Client: The target is an HTH gntR-type domain-containing protein from Nonomuraea, possibly just one domain of it: MSGRGTFVGPEDVPRVSRTVRPYERIAADIAQRIRAGELRPDFPIPSETTLMQQYDVAKGTVRRAVALLRGQGWVFTVEKRGSYVSQSEDWPEG

The starting nanobody, numbered sequentially along its chain, is: QVQLVESGGGLVQAGGSLRLSCAASERTVVIHAMGWFRQAPGKEREFVAAIRMKVGRTDYADSVKGRFTISRDNNKNTISLQMNSLKPEDTAVYYCAAMTYLERDFLEHNFDHWGQGTQVTVSS

A model of the two together, with the target as the first chain:
């Protein structure tokens, strides 16, 4: 859980049953930024470098977070161009 | 783990029809798109048709437009390929494929799960 100083949501927060991995926490935050309208459909999400800086994590962690977002349907990738916010029809239910 | 099972292949005379089906046996991940690719002996595998599972958007290879129709069952992660006006050139192994990491384009390498393939043979 912690390997780069304090993750958002470190060990001192009561945990219900499962450790939340850093990339899961980052993906959830990005999904919320999409739901809140900060990151809009068909626009690119911030670059890997920007996300590394915003969340203070290594590139591999960012890539895992983006892969999770792509699997959930929040984000799609265009080869050689980057990752983009999906249209709301592709977003997870709920 | 997504597993894909094709059915419906066989032998048919030119001008005939066949219907292929493919069902995904695992539901723990979202399947964003499913599609069909084919490979004739001595040729590279090529795109045939694909469909976005939620929104139903389709795309077809030029060589099959107007003759083949891809469809999906919204609730079963199942697709079908209706193949009409079959030609000897349609003879190939047809592979079902699924995309679980959302990509815009239906490129072969964007599909991360593949079936075992089903033979379609169109005789003259």
């Amino acid at each position: 859980m912690s390997g780069r100083g304090t993750f958002v949501g470190p060990e001192d927060v009561p945990r219900v049953s499962r450790t939340v991995r850093p990339y899961e926490r980052i993906a959830a935050d990005i999904a919320q930024r999409i739901r809140a309208g900060e990151l809009r459909p068909d626009f690119p999400i911030p670059s890997e470098t920007t996300l590394m800086q915003q969340y203070d994590v290594a590139k591999g962690t960012v890539r895992r977070a983006v892969a999770l977002l792509r699997g959930q349907g929040w984000v799609f990738t265009v080869e050689k161009r980057g990752s983009y916010v999906s249209q709301s029809e592709d977003w997870p239910e709920g | 783990q997504v597993q894909l099972v094709e059915s419906g292949g066989g032998l048919v005379q030119a001008g005939g029809s066949l219907r292929l089906s493919c069902a995904a046996s695992e539901r723990t991940v979202v399947i964003h798109a499913m599609g069909w690719f084919r490979q004739a002996p001595g040729k590279e595998r090529e795109f045939v048709a694909a469909i976005r599972m939620k929104v139903g958007r389709t795309d077809y290879a030029d060589s099959v437009k107007g003759r083949f129709t891809i469809s999906r069952d919204n609730n079963k992660n199942t697709i079908s390929l209706q193949m009409n006006s079959l030609k000897p050139e349609d003879t190939a192994v047809y592979y079902c494929a699924a995309m679980t990491y959302l990509e815009r384009d239906f490129l072969e390498h964007n599909f991360d799960h593949w079936g075992q393939g089903t033979q379609v043979t169109v005789s003259s």

Consultant: Every structure and outcome here is a computed prediction, and none is a measurement.

Client: Could p.Val30Gly + p.Lys54Gln weaken the interaction with the target?

Consultant: Yes, it likely weakens it greatly, so the starting design remains the incumbent. There, binder Val30 grazes target Gly71, and Lys54 in CDR2 hydrogen-bonds to the backbone of target Trp91. The mutant has no reliable pose. Glycine may loosen CDR1, and glutamine removes a positive charge near an acidic stretch of the target.

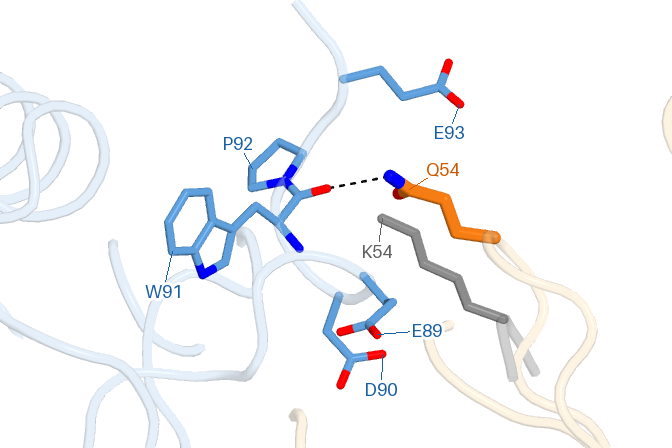
The p.Lys54Gln swap is shown near target Asp90 and Trp91, with the old side chain gray, the new one orange and target residues blue. Only one of the repeated predictions is pictured each time, with dashes for its possible hydrogen bonds; the text goes by what most predictions agree on, which may be fewer bonds.

Client: My colleague thinks p.His32Gln + p.Glu103His binds more poorly than the incumbent. Is that true?

Consultant: Yes, predicted binding is far poorer. Binder His32 in CDR1 hydrogen-bonds to the backbone of target Arg70 and Gly71, while Glu103 in CDR3 forms a salt bridge with that arginine and rests against target Thr77. Disturbing both holds on Arg70 may explain why no convincing pose emerges.

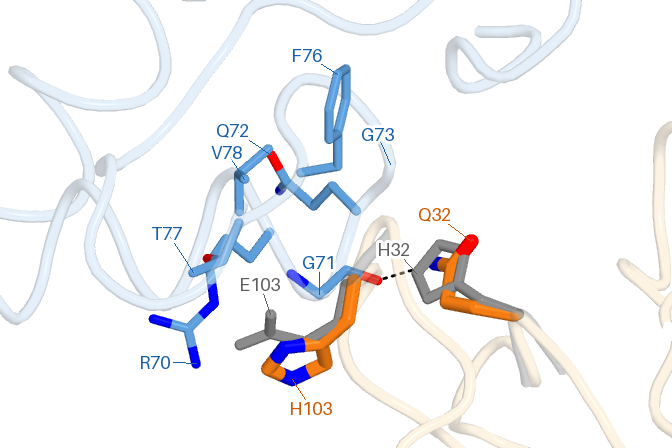
The swaps p.His32Gln + p.Glu103His are shown with target Arg70, Gly71 and Thr77.

Client: Where does p.Lys54Ala + p.Leu102Met belong: stronger binder, weaker binder or no change?

Consultant: Predicted much weaker, with no dependable pose. Binder Leu102 in CDR3 makes backbone hydrogen bonds to target Arg70 and Thr77 and packs against target Phe76 and Asp90. Methionine is also hydrophobic, but its unbranched, flexible chain may fit less snugly. Alanine also cannot make Lys54's side-chain hydrogen bond, so either swap could be responsible.

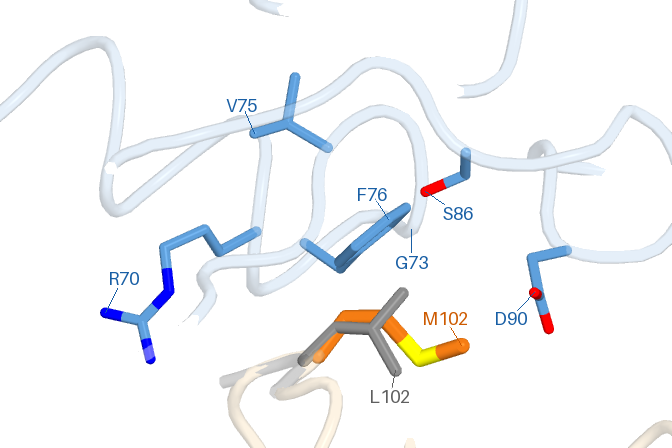
The p.Leu102Met swap is overlaid on the incumbent's pose near target Arg70, Phe76 and Asp90.

Client: Is p.His32Glu + p.Lys54His + p.Glu103Leu predicted to strengthen or weaken binding?

Consultant: To weaken it sharply, leaving the pose uncertain. Binder His32 can donate hydrogen bonds to the target's backbone carbonyls, which a charged glutamate cannot. Histidine at 54 lacks lysine's reach, and leucine at 103 cannot form the salt bridge with target Arg70.

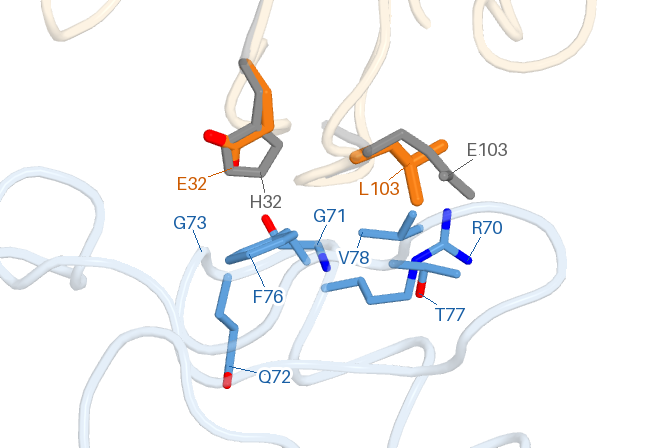
The swaps p.His32Glu + p.Glu103Leu are overlaid on the incumbent's pose beside target Arg70, Gly71 and Thr77.

Client: Might p.Val55Ser + p.His109Lys + p.Asn110Asp weaken the interaction?

Consultant: Yes, probably by a lot, and no trustworthy pose appears. Binder Val55 only brushes target Glu89 and Asp90, and Asn110 has no steady contact. The clearest contact at stake is the hydrogen bond from binder His109 to target Glu79. Lysine would suit that acid by charge, so geometry or the accompanying swaps may matter more.

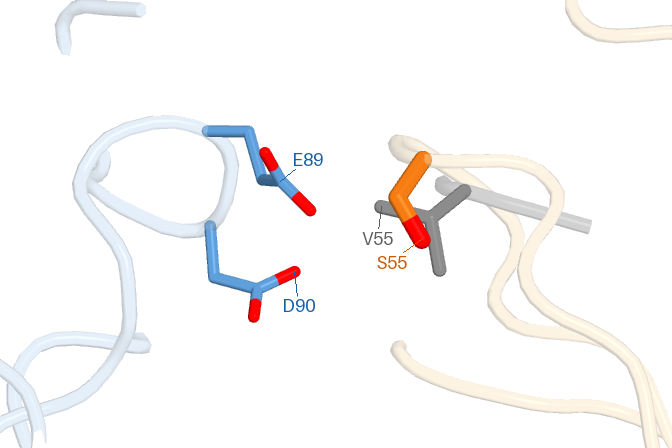
The p.Val55Ser swap is shown beside target Glu89 and Asp90.

Client: Is my colleague justified in expecting poorer binding from p.Tyr101Phe + p.Leu102Pro + p.Arg104Asp?

Consultant: Yes, the prediction is far worse, without a credible pose. Binder Tyr101 lies against target Ala67 and Arg70, while Arg104 lies against target Phe76 and Val78 and pairs backbones with Thr77. Phenylalanine drops only a hydroxyl, but aspartate offers little packing surface. Proline at 102 has no backbone NH, which plausibly disrupts CDR3's hydrogen bonding to the target.

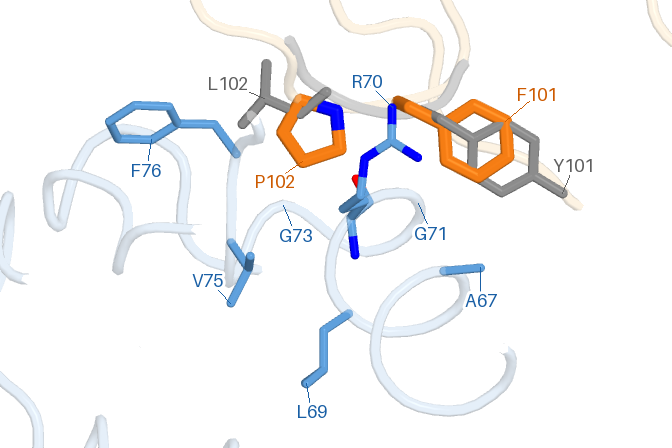
The swaps p.Leu102Pro + p.Tyr101Phe are overlaid on the incumbent's pose near target Ala67, Arg70 and Phe76.

Client: Sort p.Arg52Lys + p.Lys54Trp + p.Thr100Asn into stronger, weaker or unchanged.

Consultant: Much weaker, as modelled, with the pose unresolved. Binder Arg52 in CDR2 forms a salt bridge with target Asp90, and lysine keeps the charge without arginine's forked hydrogen-bonding tip. Tryptophan replaces Lys54's charge with bulk, perhaps crowding the target near Trp91. Binder Thr100 only skims target Arg70 and Gly71.

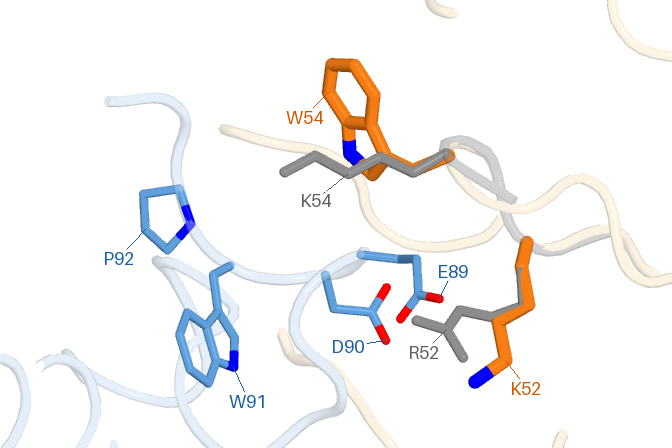
The swaps p.Lys54Trp + p.Arg52Lys are overlaid on the incumbent's pose by target Asp90 and Trp91.

Client: Which way is p.Leu102Ser + p.His109Lys predicted to move binding?

Consultant: Steeply down, although this mutant has a pose to inspect. Binder Ser102 keeps a backbone bond to target Arg70, touches Gly73 and hydrogen-bonds to Ser86 and Asp90, but loses leucine's contacts with Phe76 and Thr77. Binder Lys109 hardly reaches target Glu79. Binder His32 and Tyr101 also lose hydrogen bonds to target Arg70.

Salt bridges appear from binder Arg57 to target Glu89 and from binder Arg104 to target Asp42. I infer that these peripheral gains cannot replace a close central fit.

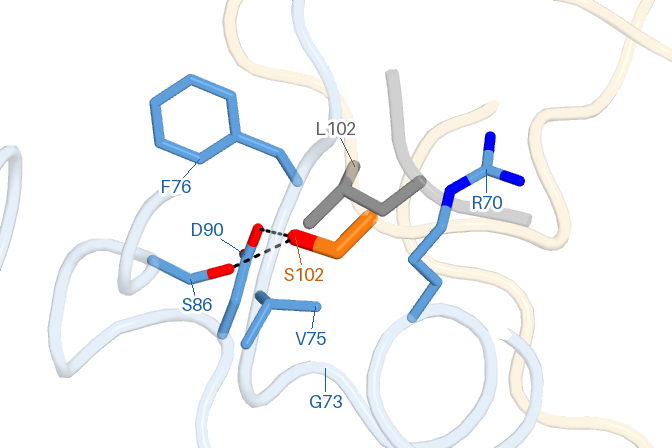
The p.Leu102Ser swap is shown with target Arg70, Phe76, Ser86 and Asp90.

Client: Could p.Tyr101Glu + p.Glu103Trp + p.Leu107Phe weaken the interaction?

Consultant: Unlikely; it should strengthen it, and this mutant becomes the incumbent. The salt bridge to target Arg70 moves from binder position 103 to Glu101, which also packs against that arginine. Binder Trp103 spreads over target Arg70, Thr77 and Glu79. Binder Phe107, like the leucine before it, just grazes target Glu79, while His109 gains packing there.

Hydrogen bonds from binder Lys54 to target Trp91 and from binder Leu102 to target Arg70 are lost, though Leu102 keeps its backbone pairing. Relocating the acid plausibly frees 103 for a broad ring, but no swap is tested alone.

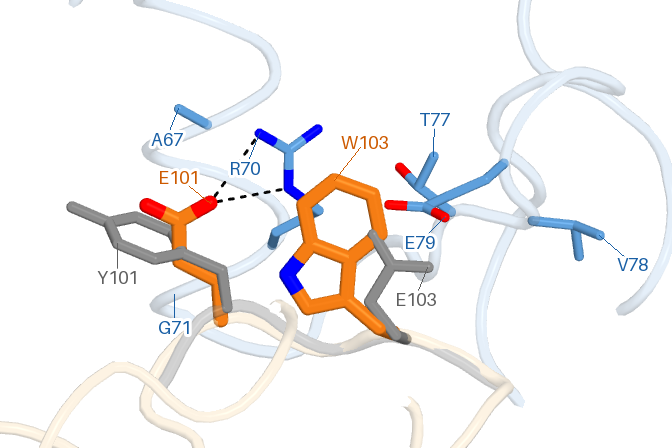
The swaps p.Glu103Trp + p.Tyr101Glu are shown with target Arg70, Thr77 and Glu79.

Client: My colleague expects p.Arg104His + p.Phe107Tyr to bind more poorly than this new incumbent. What is your opinion?

Consultant: No, it is predicted to bind more strongly, so both swaps join the incumbent. Binder His104 preserves arginine's packing on target Phe76 and Val78 and its backbone bond to Thr77, suggesting that a full positive charge is unnecessary there. Binder Tyr107 settles against target Glu79, which phenylalanine scarcely met. Its more polar ring may suit that acidic surface, though the credit could belong to either swap.

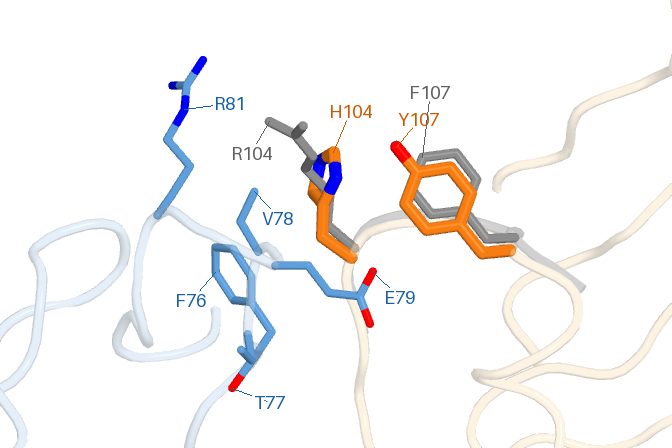
The swaps p.Arg104His + p.Phe107Tyr are shown with target Phe76, Val78 and Glu79.

Client: Which bin takes p.Arg52Lys + p.Asn110Ser: stronger, weaker or no change?

Consultant: Weaker by a wide predicted margin. Binder Lys52 retains the salt bridge to target Asp90, and Ser110 gives up only a faint touch on target Glu79. CDR2 even gains contacts with target Glu89 and Trp91. However, binder Glu101, Leu102 and Trp103 all stop packing against target Arg70. That loss may be the cost, though the swapped residues' own contacts do not explain it.

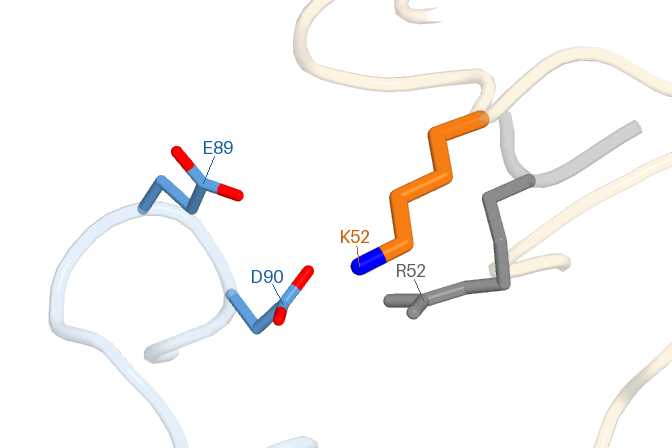
The p.Arg52Lys swap is shown beside target Glu89 and Asp90.

Client: Should p.Arg52Tyr + p.Thr100Gln strengthen or weaken binding?

Consultant: It should weaken it greatly, and no reliable pose results. Tyrosine cannot reproduce binder Arg52's salt bridge with target Asp90. Glutamine also puts a longer chain at binder position 100, where threonine sits lightly by target Arg70 and Gly71, and might disturb the loop.

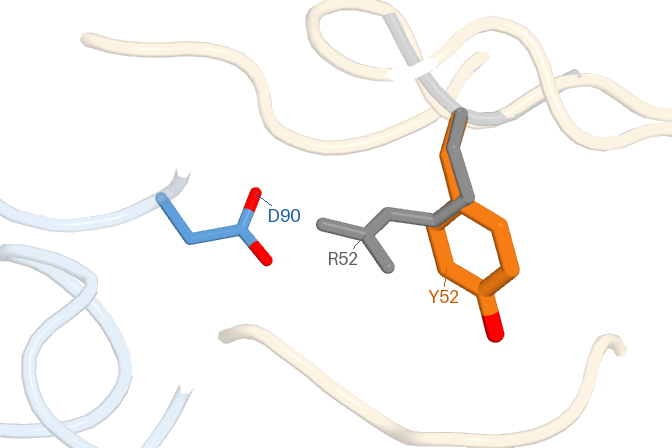
The p.Arg52Tyr swap is overlaid on the incumbent's pose next to target Asp90.

Client: Could p.Glu101Trp + p.Leu102Ile + p.His109Phe loosen the interaction?

Consultant: Yes, likely severely, with no convincing placement. Tryptophan removes binder Glu101's salt bridge to target Arg70, and phenylalanine cannot supply His109's hydrogen bond to target Glu79. Isoleucine branches closer to the backbone than leucine and may sit poorly by target Phe76. Extra hydrophobic surface does not appear to compensate.

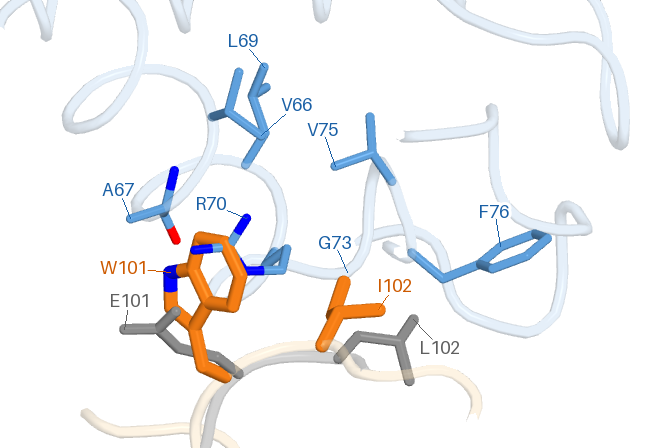
The swaps p.Leu102Ile + p.Glu101Trp are overlaid on the incumbent's pose near target Arg70 and Phe76.

Client: Does p.Leu102Asp + p.Asn110Ile bind more poorly than the incumbent, as my colleague suspects?

Consultant: Yes, far more poorly in the prediction, and the pose is uncertain. Aspartate replaces binder Leu102's hydrophobic packing with a negative charge beside target Asp90, inviting repulsion. Binder Asn110 has only slight contact with target Glu79, so I suspect position 102 more, without being able to separate them.

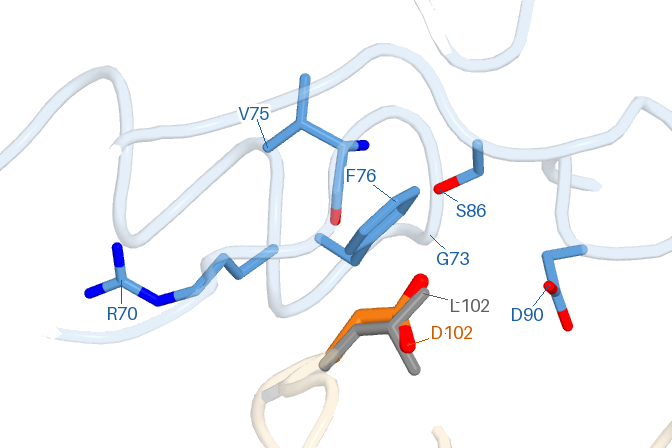
The p.Leu102Asp swap is overlaid on the incumbent's pose among target Arg70, Phe76 and Asp90.

Client: Sort p.Glu101Arg + p.Leu102Ile + p.Asp105Tyr: stronger, weaker or unchanged?

Consultant: Predicted much weaker, and bound in a different pose. Binder Arg101 has no steady contact, and Ile102 now lies against target Pro22, Ile26 and Tyr55. Binder Tyr105 hydrogen-bonds to target Glu38, whereas Asp105 merely brushed target Val78. Reversing the charge that faces target Arg70 may disfavor the original site, and the new contacts seem a poor substitute.

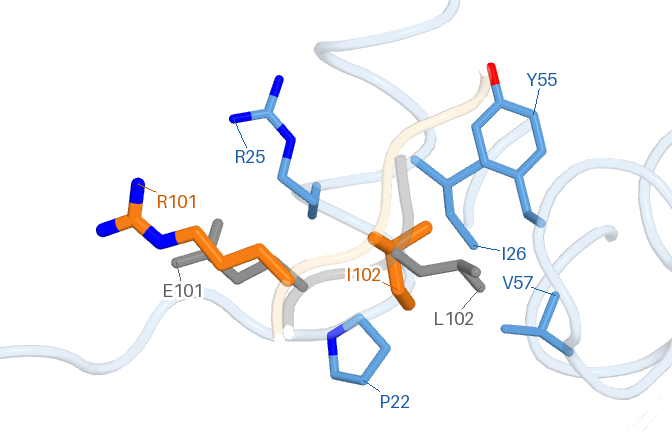
The swaps p.Leu102Ile + p.Glu101Arg are shown near target Pro22, Ile26 and Tyr55, with the incumbent overlaid on the new pose.

Client: Is p.Arg52Met + p.Leu102Glu + p.Asn110Asp expected to strengthen or weaken binding?

Consultant: To weaken it heavily, leaving no dependable pose. Methionine removes binder Arg52's salt bridge to target Asp90, just as glutamate at 102 brings a like charge toward that aspartate. Binder Asp110 adds another acid near target Glu79. Electrostatic mismatch is a reasonable inference.

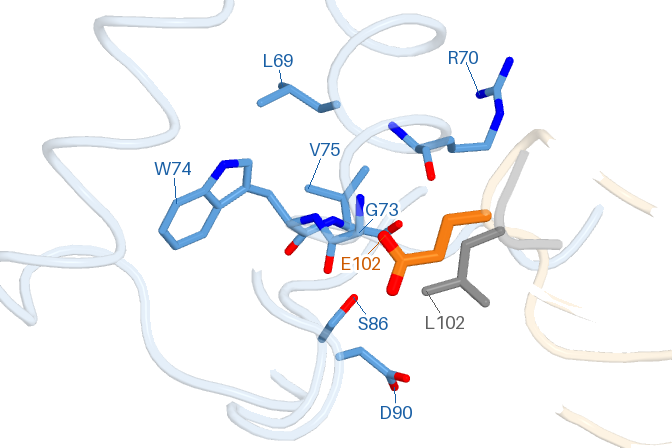
The p.Leu102Glu swap is overlaid on the incumbent's pose near target Arg70, Ser86 and Asp90.

Client: Which design comes out best overall?

Consultant: The incumbent carrying p.Tyr101Glu + p.Glu103Trp + p.Arg104His + p.Leu107Tyr. It is predicted to bind better than the start, with a confidently modelled interface: QVQLVESGGGLVQAGGSLRLSCAASERTVVIHAMGWFRQAPGKEREFVAAIRMKVGRTDYADSVKGRFTISRDNNKNTISLQMNSLKPEDTAVYYCAAMTELWHDFYEHNFDHWGQGTQVTVSS

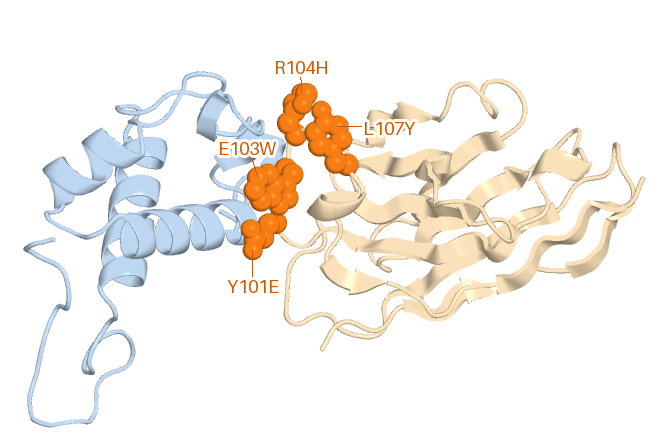
The whole final complex shows the target in pale blue, the binder in pale orange and the side chains that differ from the start as orange spheres.

Client: What does this target want from a binder?

Consultant: The predictions favor a CDR3 that grips target Arg70 and follows the strand from Phe76 to Val78. On the binder, that means an acid at 101, leucine at 102, a broad tryptophan ring at 103 and histidine at 104, with 102 and 104 making backbone hydrogen bonds. Binder Tyr107 and the hydrogen-bonding His109 cover target Glu79.

Outside CDR3, they favor binder His32 against the backbone of target Arg70 and Gly71, Arg52 for the salt bridge to target Asp90, and Lys54, which ends up hydrogen-bonded to that aspartate's backbone.

They argue against replacing binder Leu102 or Arg52, even conservatively, placing acids near target Asp90, or trading packing on target Arg70 for peripheral salt bridges. Every mutant combines swaps, so these preferences for individual positions remain inferences.